Substitutions in a nanobody against a cyclophilin-like domain

The target is an archaeal cyclophilin TM1367-like domain-containing protein.

Target sequence: MSGIRIRTRNGEYRAELDGSDISNAIWLSLPFRTAINMMGGQIYFEMPIDHADPKEMVTKLNVGDIAYWPKVGALCFFYGPTPLSGDDRLPVSRYPVTKIGRMIDDCSSMEDAGDRQHITIEQAF

Starting nanobody, numbered sequentially along the chain: QVQLVESGGGLVQAGGSLRLSCAASGIIFSSYSMAWYRQDPGKQRALVARILTTGFTVYDDSVKGRFTISRDNAKNTVHLQMNSLKPEDTAVYYCNAINLRLLAEYWGQGTQVTVSS

This is the structural model for those sequences.
Amino acid sequence: MSGIRIRTRNGEYRAELDGSDISNAIWLSLPFRTAINMMGGQIYFEMPIDHADPKEMVTKLNVGDIAYWPKVGALCFFYGPTPLSGDDRLPVSRYPVTKIGRMIDDCSSMEDAGDRQHITIEQAF
Amino acid sequence: QVQLVESGGGLVQAGGSLRLSCAASGIIFSSYSMAWYRQDPGKQRALVARILTTGFTVYDDSVKGRFTISRDNAKNTVHLQMNSLKPEDTAVYYCNAINLRLLAEYWGQGTQVTVSS
């Protein structure tokens, strides 16, 4: 498991990556800074990496999950319900993603990160 | 009305080259990630190459060093230069466009590539 630090305009969040090929490629590409897209309880953005095909793909996730959307090369943070969420209010991705980690800290304040604002992701030991 | 129109497919001998082109209309092209997929009979479409809005490229391992994806945002085109073709490269090749922010995805009609031994 490799640790990362996530900084938004309004907060800082610790997370752990699961040591998969995708998560290792992401970790080795850090530090990384980019503008974000937001859609409901999801932050996502292009994070280009060269990777093998993911083993498992899901659309239903848990709050705190970090996932990769390989079709467009995007890293995703799920901090709350998304537009496709059902009665259980769990995040649902529109496209198949592969889980690669989890946020350790309470991520509810990510709703205030600001669409089109910047995110910075750094290695943490 | 969004259209992706592929061209450049055909029959070629092993070891030869082809250049696939995809012309896009009805989108703000520079905001779309572009890709080429292939489809073998009875199988799902598989990624061959992708070029992100930033220009970053990703290739399937089987085509690295032989195929090159490129984009021309001024002409709204994406290309796949296919060199050192092998019979196993025979497939229908599809152009794909995805806008990450709009979550919009479009496909072309496909173009046949046939590589004879």

Every structure and outcome here comes from computation, not from an assay.

1. The substitution p.Thr54Ser, in the nanobody's CDR2, is predicted to be beneficial. Threonine only grazes target Glu46, and serine brushes both Glu46 and Pro48. Such faint contacts do not explain the gain, but this design becomes the running best.

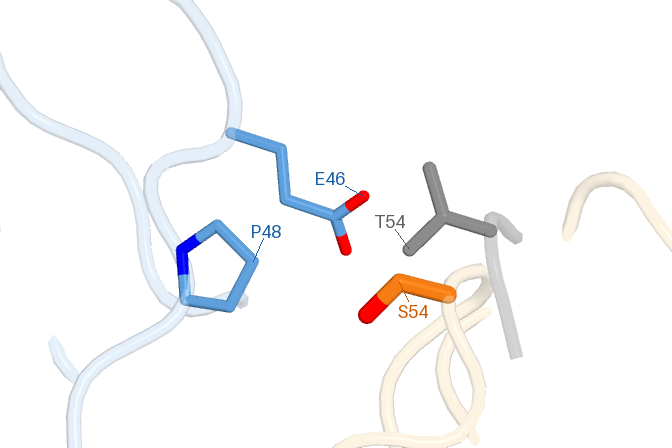
The p.Thr54Ser substitution beside target Glu46 and Pro48, with the old side chain gray, the new one orange and target residues blue. Dashes in these pictures mark polar contacts in a single prediction; the description keeps to bonds found in a majority of the models.

2. With p.Phe56Val in CDR2 and p.Arg101Tyr in CDR3, the design is far less likely to bind, by the model. Binder Phe56 had covered target Pro48, Ile49 and Asp50, while Arg101 had hydrogen-bonded to target Asn37 and formed a salt bridge with Asp115. The new complex cannot be placed reliably, and neither substitution is kept.

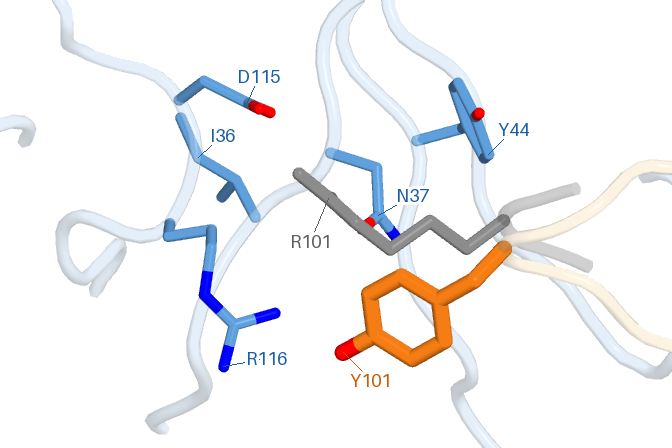
The p.Arg101Tyr substitution near target Asn37, Asp115 and Arg116.

3. Pairing p.Phe56Arg with p.Leu103Ser in CDR3 is predicted to be strongly deleterious. Binder Leu103 had rested against target Met39, Trp69, Arg94 and Tyr95, a largely hydrophobic patch that a small polar serine would probably cover poorly. No dependable binding geometry emerges, and either substitution could be responsible.

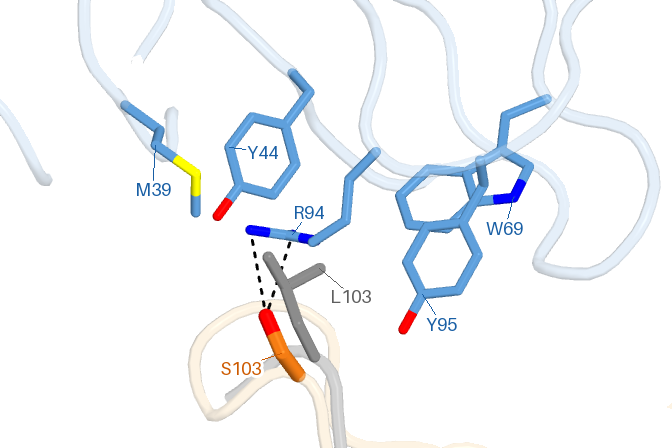
The p.Leu103Ser substitution near target Met39, Trp69, Arg94 and Tyr95.

4. The CDR2 pair p.Leu52Phe and p.Phe56Ser is predicted to stabilize the complex. Binder Phe52 keeps leucine's contacts with target Glu46, Pro48 and Gly73 but loses Val72, and Ser56 retains only Pro48. Elsewhere, binder Thr53 and Arg101 settle against target Glu46 and Asn37 respectively, while Arg50 and Leu103 each give up a hydrogen bond. An aromatic ring may fit better at 52 than at 56, though the substitutions are not separated here. Both join the running best.

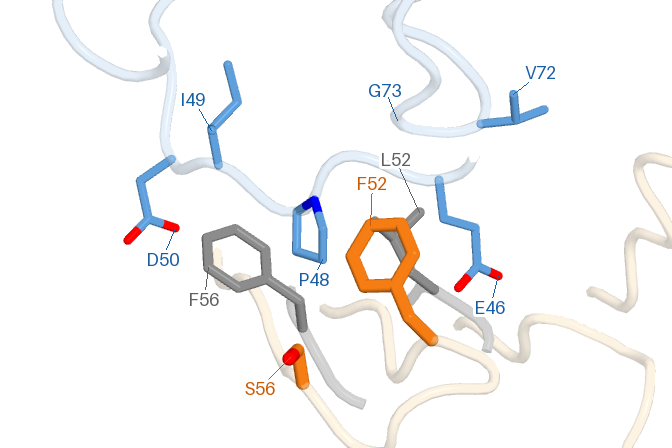
The p.Leu52Phe and p.Phe56Ser substitutions beside target Glu46, Pro48, Ile49 and Gly73.

5. Given p.Arg101Tyr alone, the nanobody is predicted to bind more weakly. Tyrosine still lies against target Asn37 and Arg116, but the hydrogen bond to Asn37 and the salt bridge to Asp115 disappear. Those polar links apparently outweigh any repulsion between binder Arg101 and target Arg116, so arginine stays.

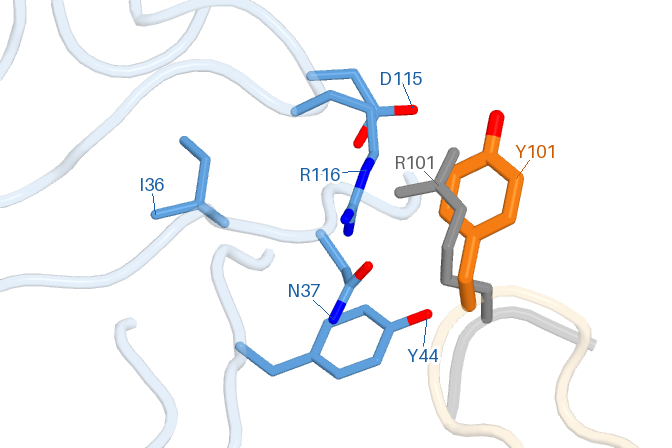
The p.Arg101Tyr substitution among target Asn37, Tyr44, Asp115 and Arg116.

6. Combining p.Val58Thr in CDR2 with p.Ile98Phe in CDR3 makes the modelled interaction stronger. Binder Thr58 adds target Asp50 to valine's contacts with Pro48 and Ile49, and the larger Phe98 reaches target Trp69 as well as Val72. Binder Lys64 also meets target Asp50, while Leu100 leaves Val72. A hydroxyl near an acid and a ring against tryptophan could each help, and both enter the running best.

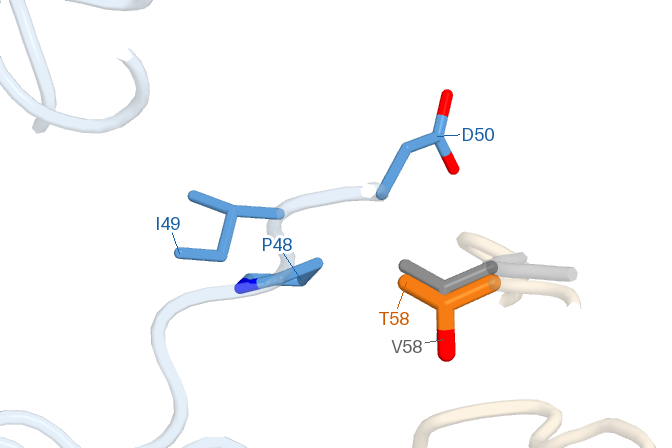
The p.Val58Thr substitution alongside target Pro48, Ile49 and Asp50.

7. Together, p.Phe52Asn and p.Thr58Asp are predicted to destabilize the complex severely. The model finds no trustworthy arrangement for the two proteins. Asparagine removes the ring that lay over target Pro48 and Gly73, and aspartate would bring a negative charge near target Asp50. Either could plausibly hurt, and both are dropped.

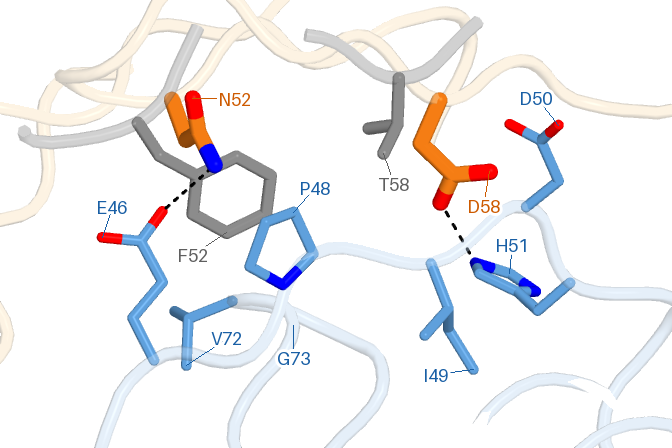
The p.Phe52Asn and p.Thr58Asp substitutions near target Glu46, Pro48, Asp50 and Gly73.

8. A design carrying p.Thr53Tyr and p.Thr58Asn, both in CDR2, is predicted to bind much more weakly. Binder Tyr53 still touches target Glu46 but loses both of threonine's hydrogen bonds to it. Asn58 trades close packing for hydrogen bonds to target Asp50 and the Ile49 backbone, and binder Ser33 gains one to Glu46. These new bonds seem not to repay what is lost, which includes binder Arg50's contact with target Val72.

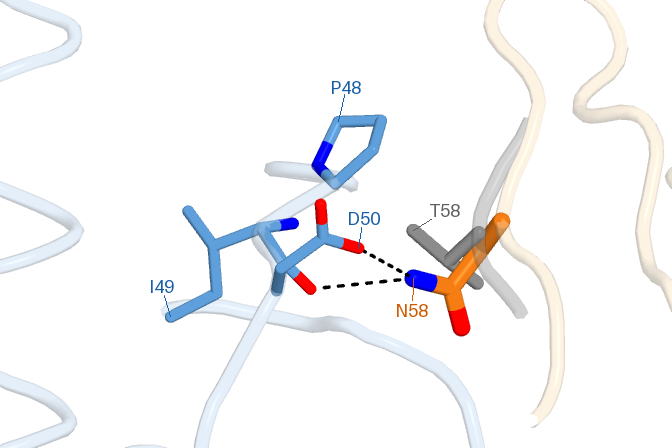
The p.Thr58Asn substitution next to target Pro48, Ile49 and Asp50.

9. With p.Ser33His in CDR1 and p.Leu100Gly in CDR3, the modelled interaction gets far weaker. Binder Leu100 had nestled among target Tyr44, Phe45, Glu46, Trp69 and Ala74, whereas glycine offers only a backbone hydrogen bond to Tyr44. Binder His33 bonds to target Glu46 and touches Val72, and Arg50 changes partners. Emptying the aromatic pocket is the likelier cause, although histidine's effect is not isolated.

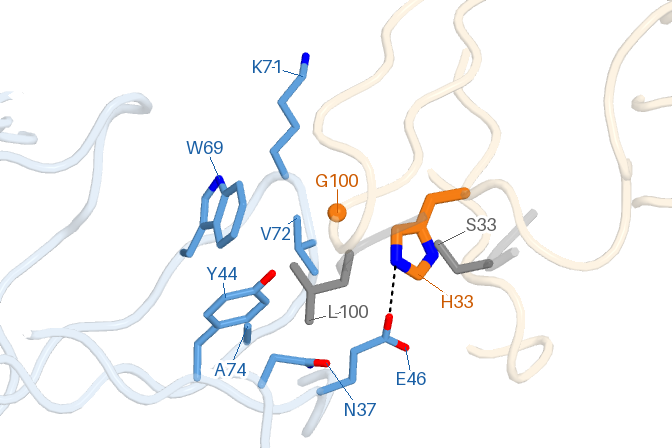
The p.Ser33His and p.Leu100Gly substitutions around target Tyr44, Glu46, Trp69 and Val72.

10. Introducing p.Ser56Leu with p.Arg101Tyr is predicted to be deleterious. Binder Leu56, like serine, contacts only target Pro48. Tyr101 lacks arginine's links to target Asn37, Tyr44 and Asp115. This echoes design 5, suggesting that the tyrosine is enough to account for the decline.

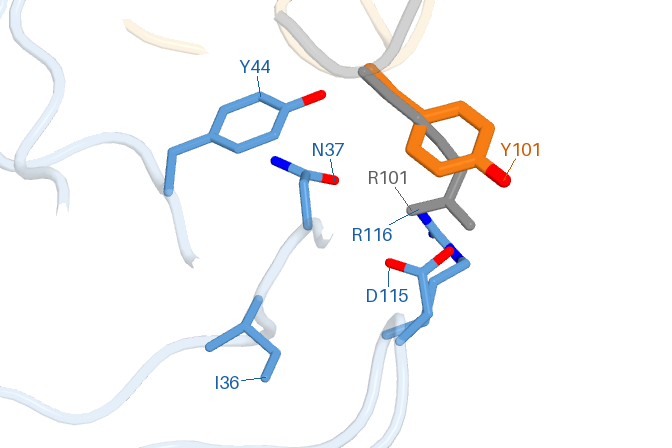
The p.Arg101Tyr substitution facing target Asn37, Tyr44, Asp115 and Arg116.

11. In CDR3, p.Ala104Ile is predicted to be neutral. Neither side chain makes lasting contact with the target, so the extra hydrophobic bulk presumably has nothing to bury against. The running best keeps alanine.

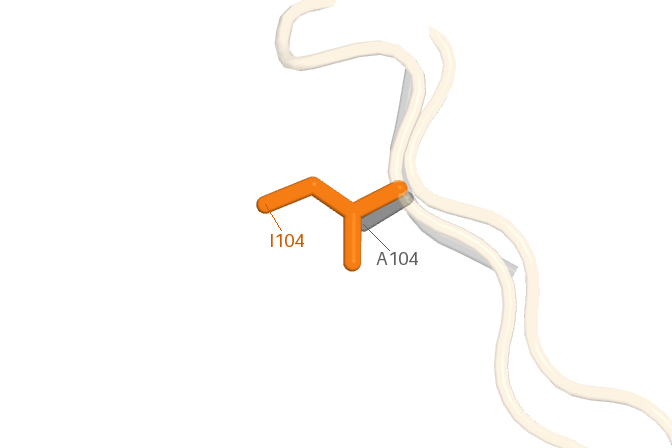
The p.Ala104Ile substitution, with no target residue near enough to draw.

12. The CDR2 substitutions p.Thr57Ala and p.Thr58Ser leave the modelled interaction about as strong as before. Binder residue 57 only skims target Asp50 in either form. Ser58 loses target Pro48 and sits more loosely against Ile49 and Asp50, with no evident net cost. Neither is carried forward.

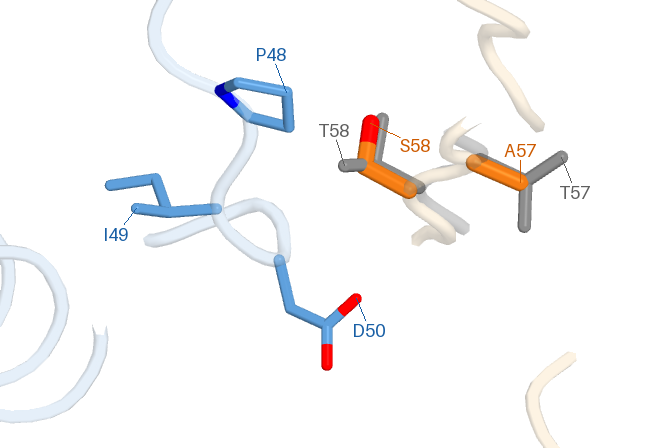
The p.Thr57Ala and p.Thr58Ser substitutions by target Pro48, Ile49 and Asp50.

13. On its own, p.Thr58Ser is also predicted to be neutral. Serine exchanges threonine's packing against target Pro48, Ile49 and Asp50 for a hydrogen bond to the Ile49 backbone. Either small hydroxyl side chain appears acceptable, and threonine remains.

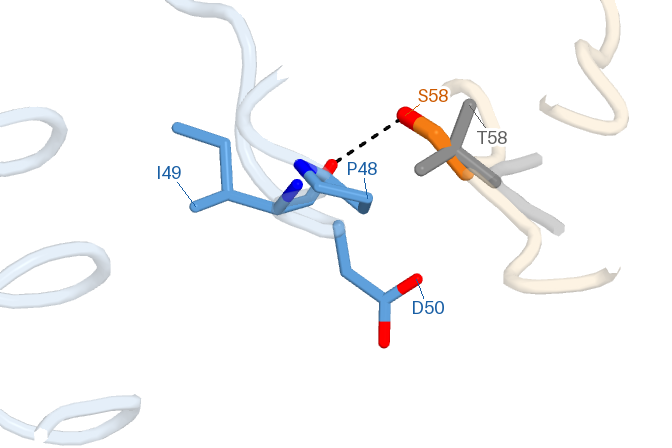
The p.Thr58Ser substitution beside target Pro48, Ile49 and Asp50.

14. The reversion p.Phe52Leu makes the design much less likely to bind, by the model. Leucine keeps target Glu46 and Pro48 but misses Gly73, and binder Thr58 loses its hold on target Pro48, Ile49 and Asp50. New contacts from binder Arg50 and Leu100 do not compensate. This single substitution shows that Phe52 matters in the running best, perhaps because its ring helps seat the rest of CDR2.

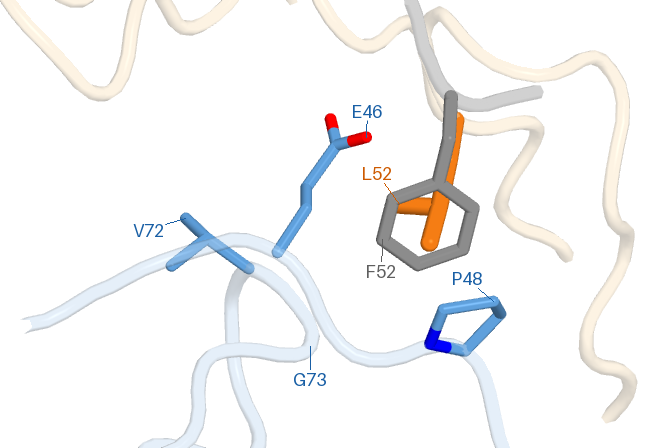
The p.Phe52Leu substitution near target Glu46, Pro48, Val72 and Gly73.

15. Making p.Thr53Lys together with p.Phe98Leu is predicted to destabilize the complex greatly. Despite its complementary charge, binder Lys53 only grazes target Glu46, and threonine's hydrogen bonds vanish. Binder Leu98 keeps target Val72 but falls short of Trp69. The two losses cannot be weighed separately, and neither substitution is retained.

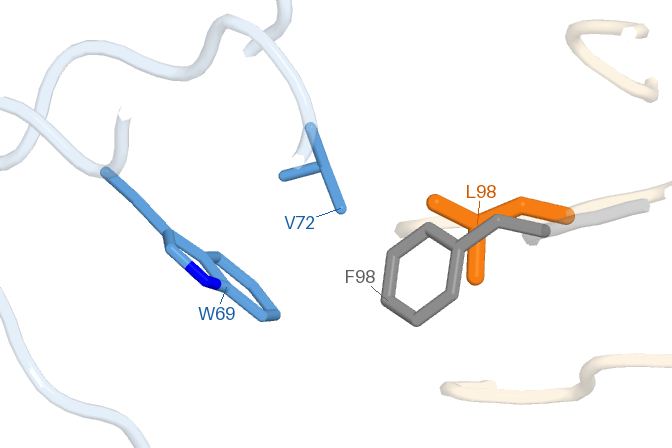
The p.Phe98Leu substitution next to target Trp69 and Val72.

The overall best is design 6, which carries p.Leu52Phe, p.Thr54Ser, p.Phe56Ser, p.Val58Thr and p.Ile98Phe. Its interface is modelled with confidence, and it is predicted to bind far more tightly than the starting nanobody.

Final sequence: QVQLVESGGGLVQAGGSLRLSCAASGIIFSSYSMAWYRQDPGKQRALVARIFTSGSTTYDDSVKGRFTISRDNAKNTVHLQMNSLKPEDTAVYYCNAFNLRLLAEYWGQGTQVTVSS

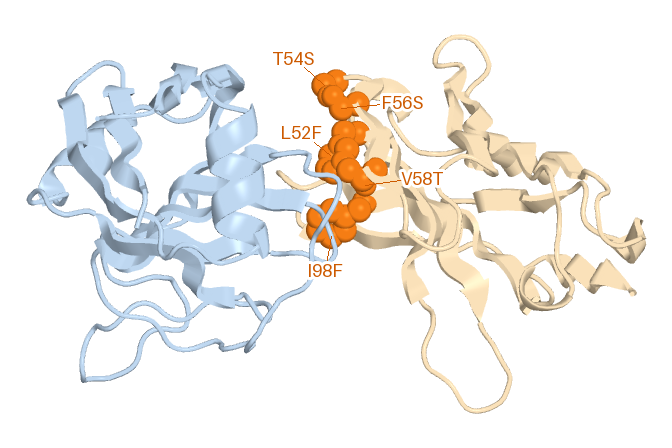
The final complex, with the target pale blue, the binder pale orange and the side chains that differ from the start as orange spheres.

For this target, the predictions favor a CDR3 that covers the hydrophobic surface around target Trp69, with an aromatic ring at binder position 98 and leucines at 100 and 103, though these were varied only in pairs with other substitutions. At binder position 101 they favor arginine, which reaches target Asn37 and Asp115. Binder Glu105 supplies another salt bridge, to target Lys71, but was never varied.

In CDR2, they favor phenylalanine at 52 over target Pro48 and Gly73, threonine at 53 to hydrogen-bond with target Glu46, serine at 54, and threonine or serine at 58. Binder position 56 can be small when Phe52 is present, and 57 and 104 appear tolerant. The clearest things to avoid are leucine in place of Phe52 and tyrosine in place of Arg101. Paired substitutions also caution against shrinking binder residues 100 or 103, enlarging 53, or placing an acid near target Asp50.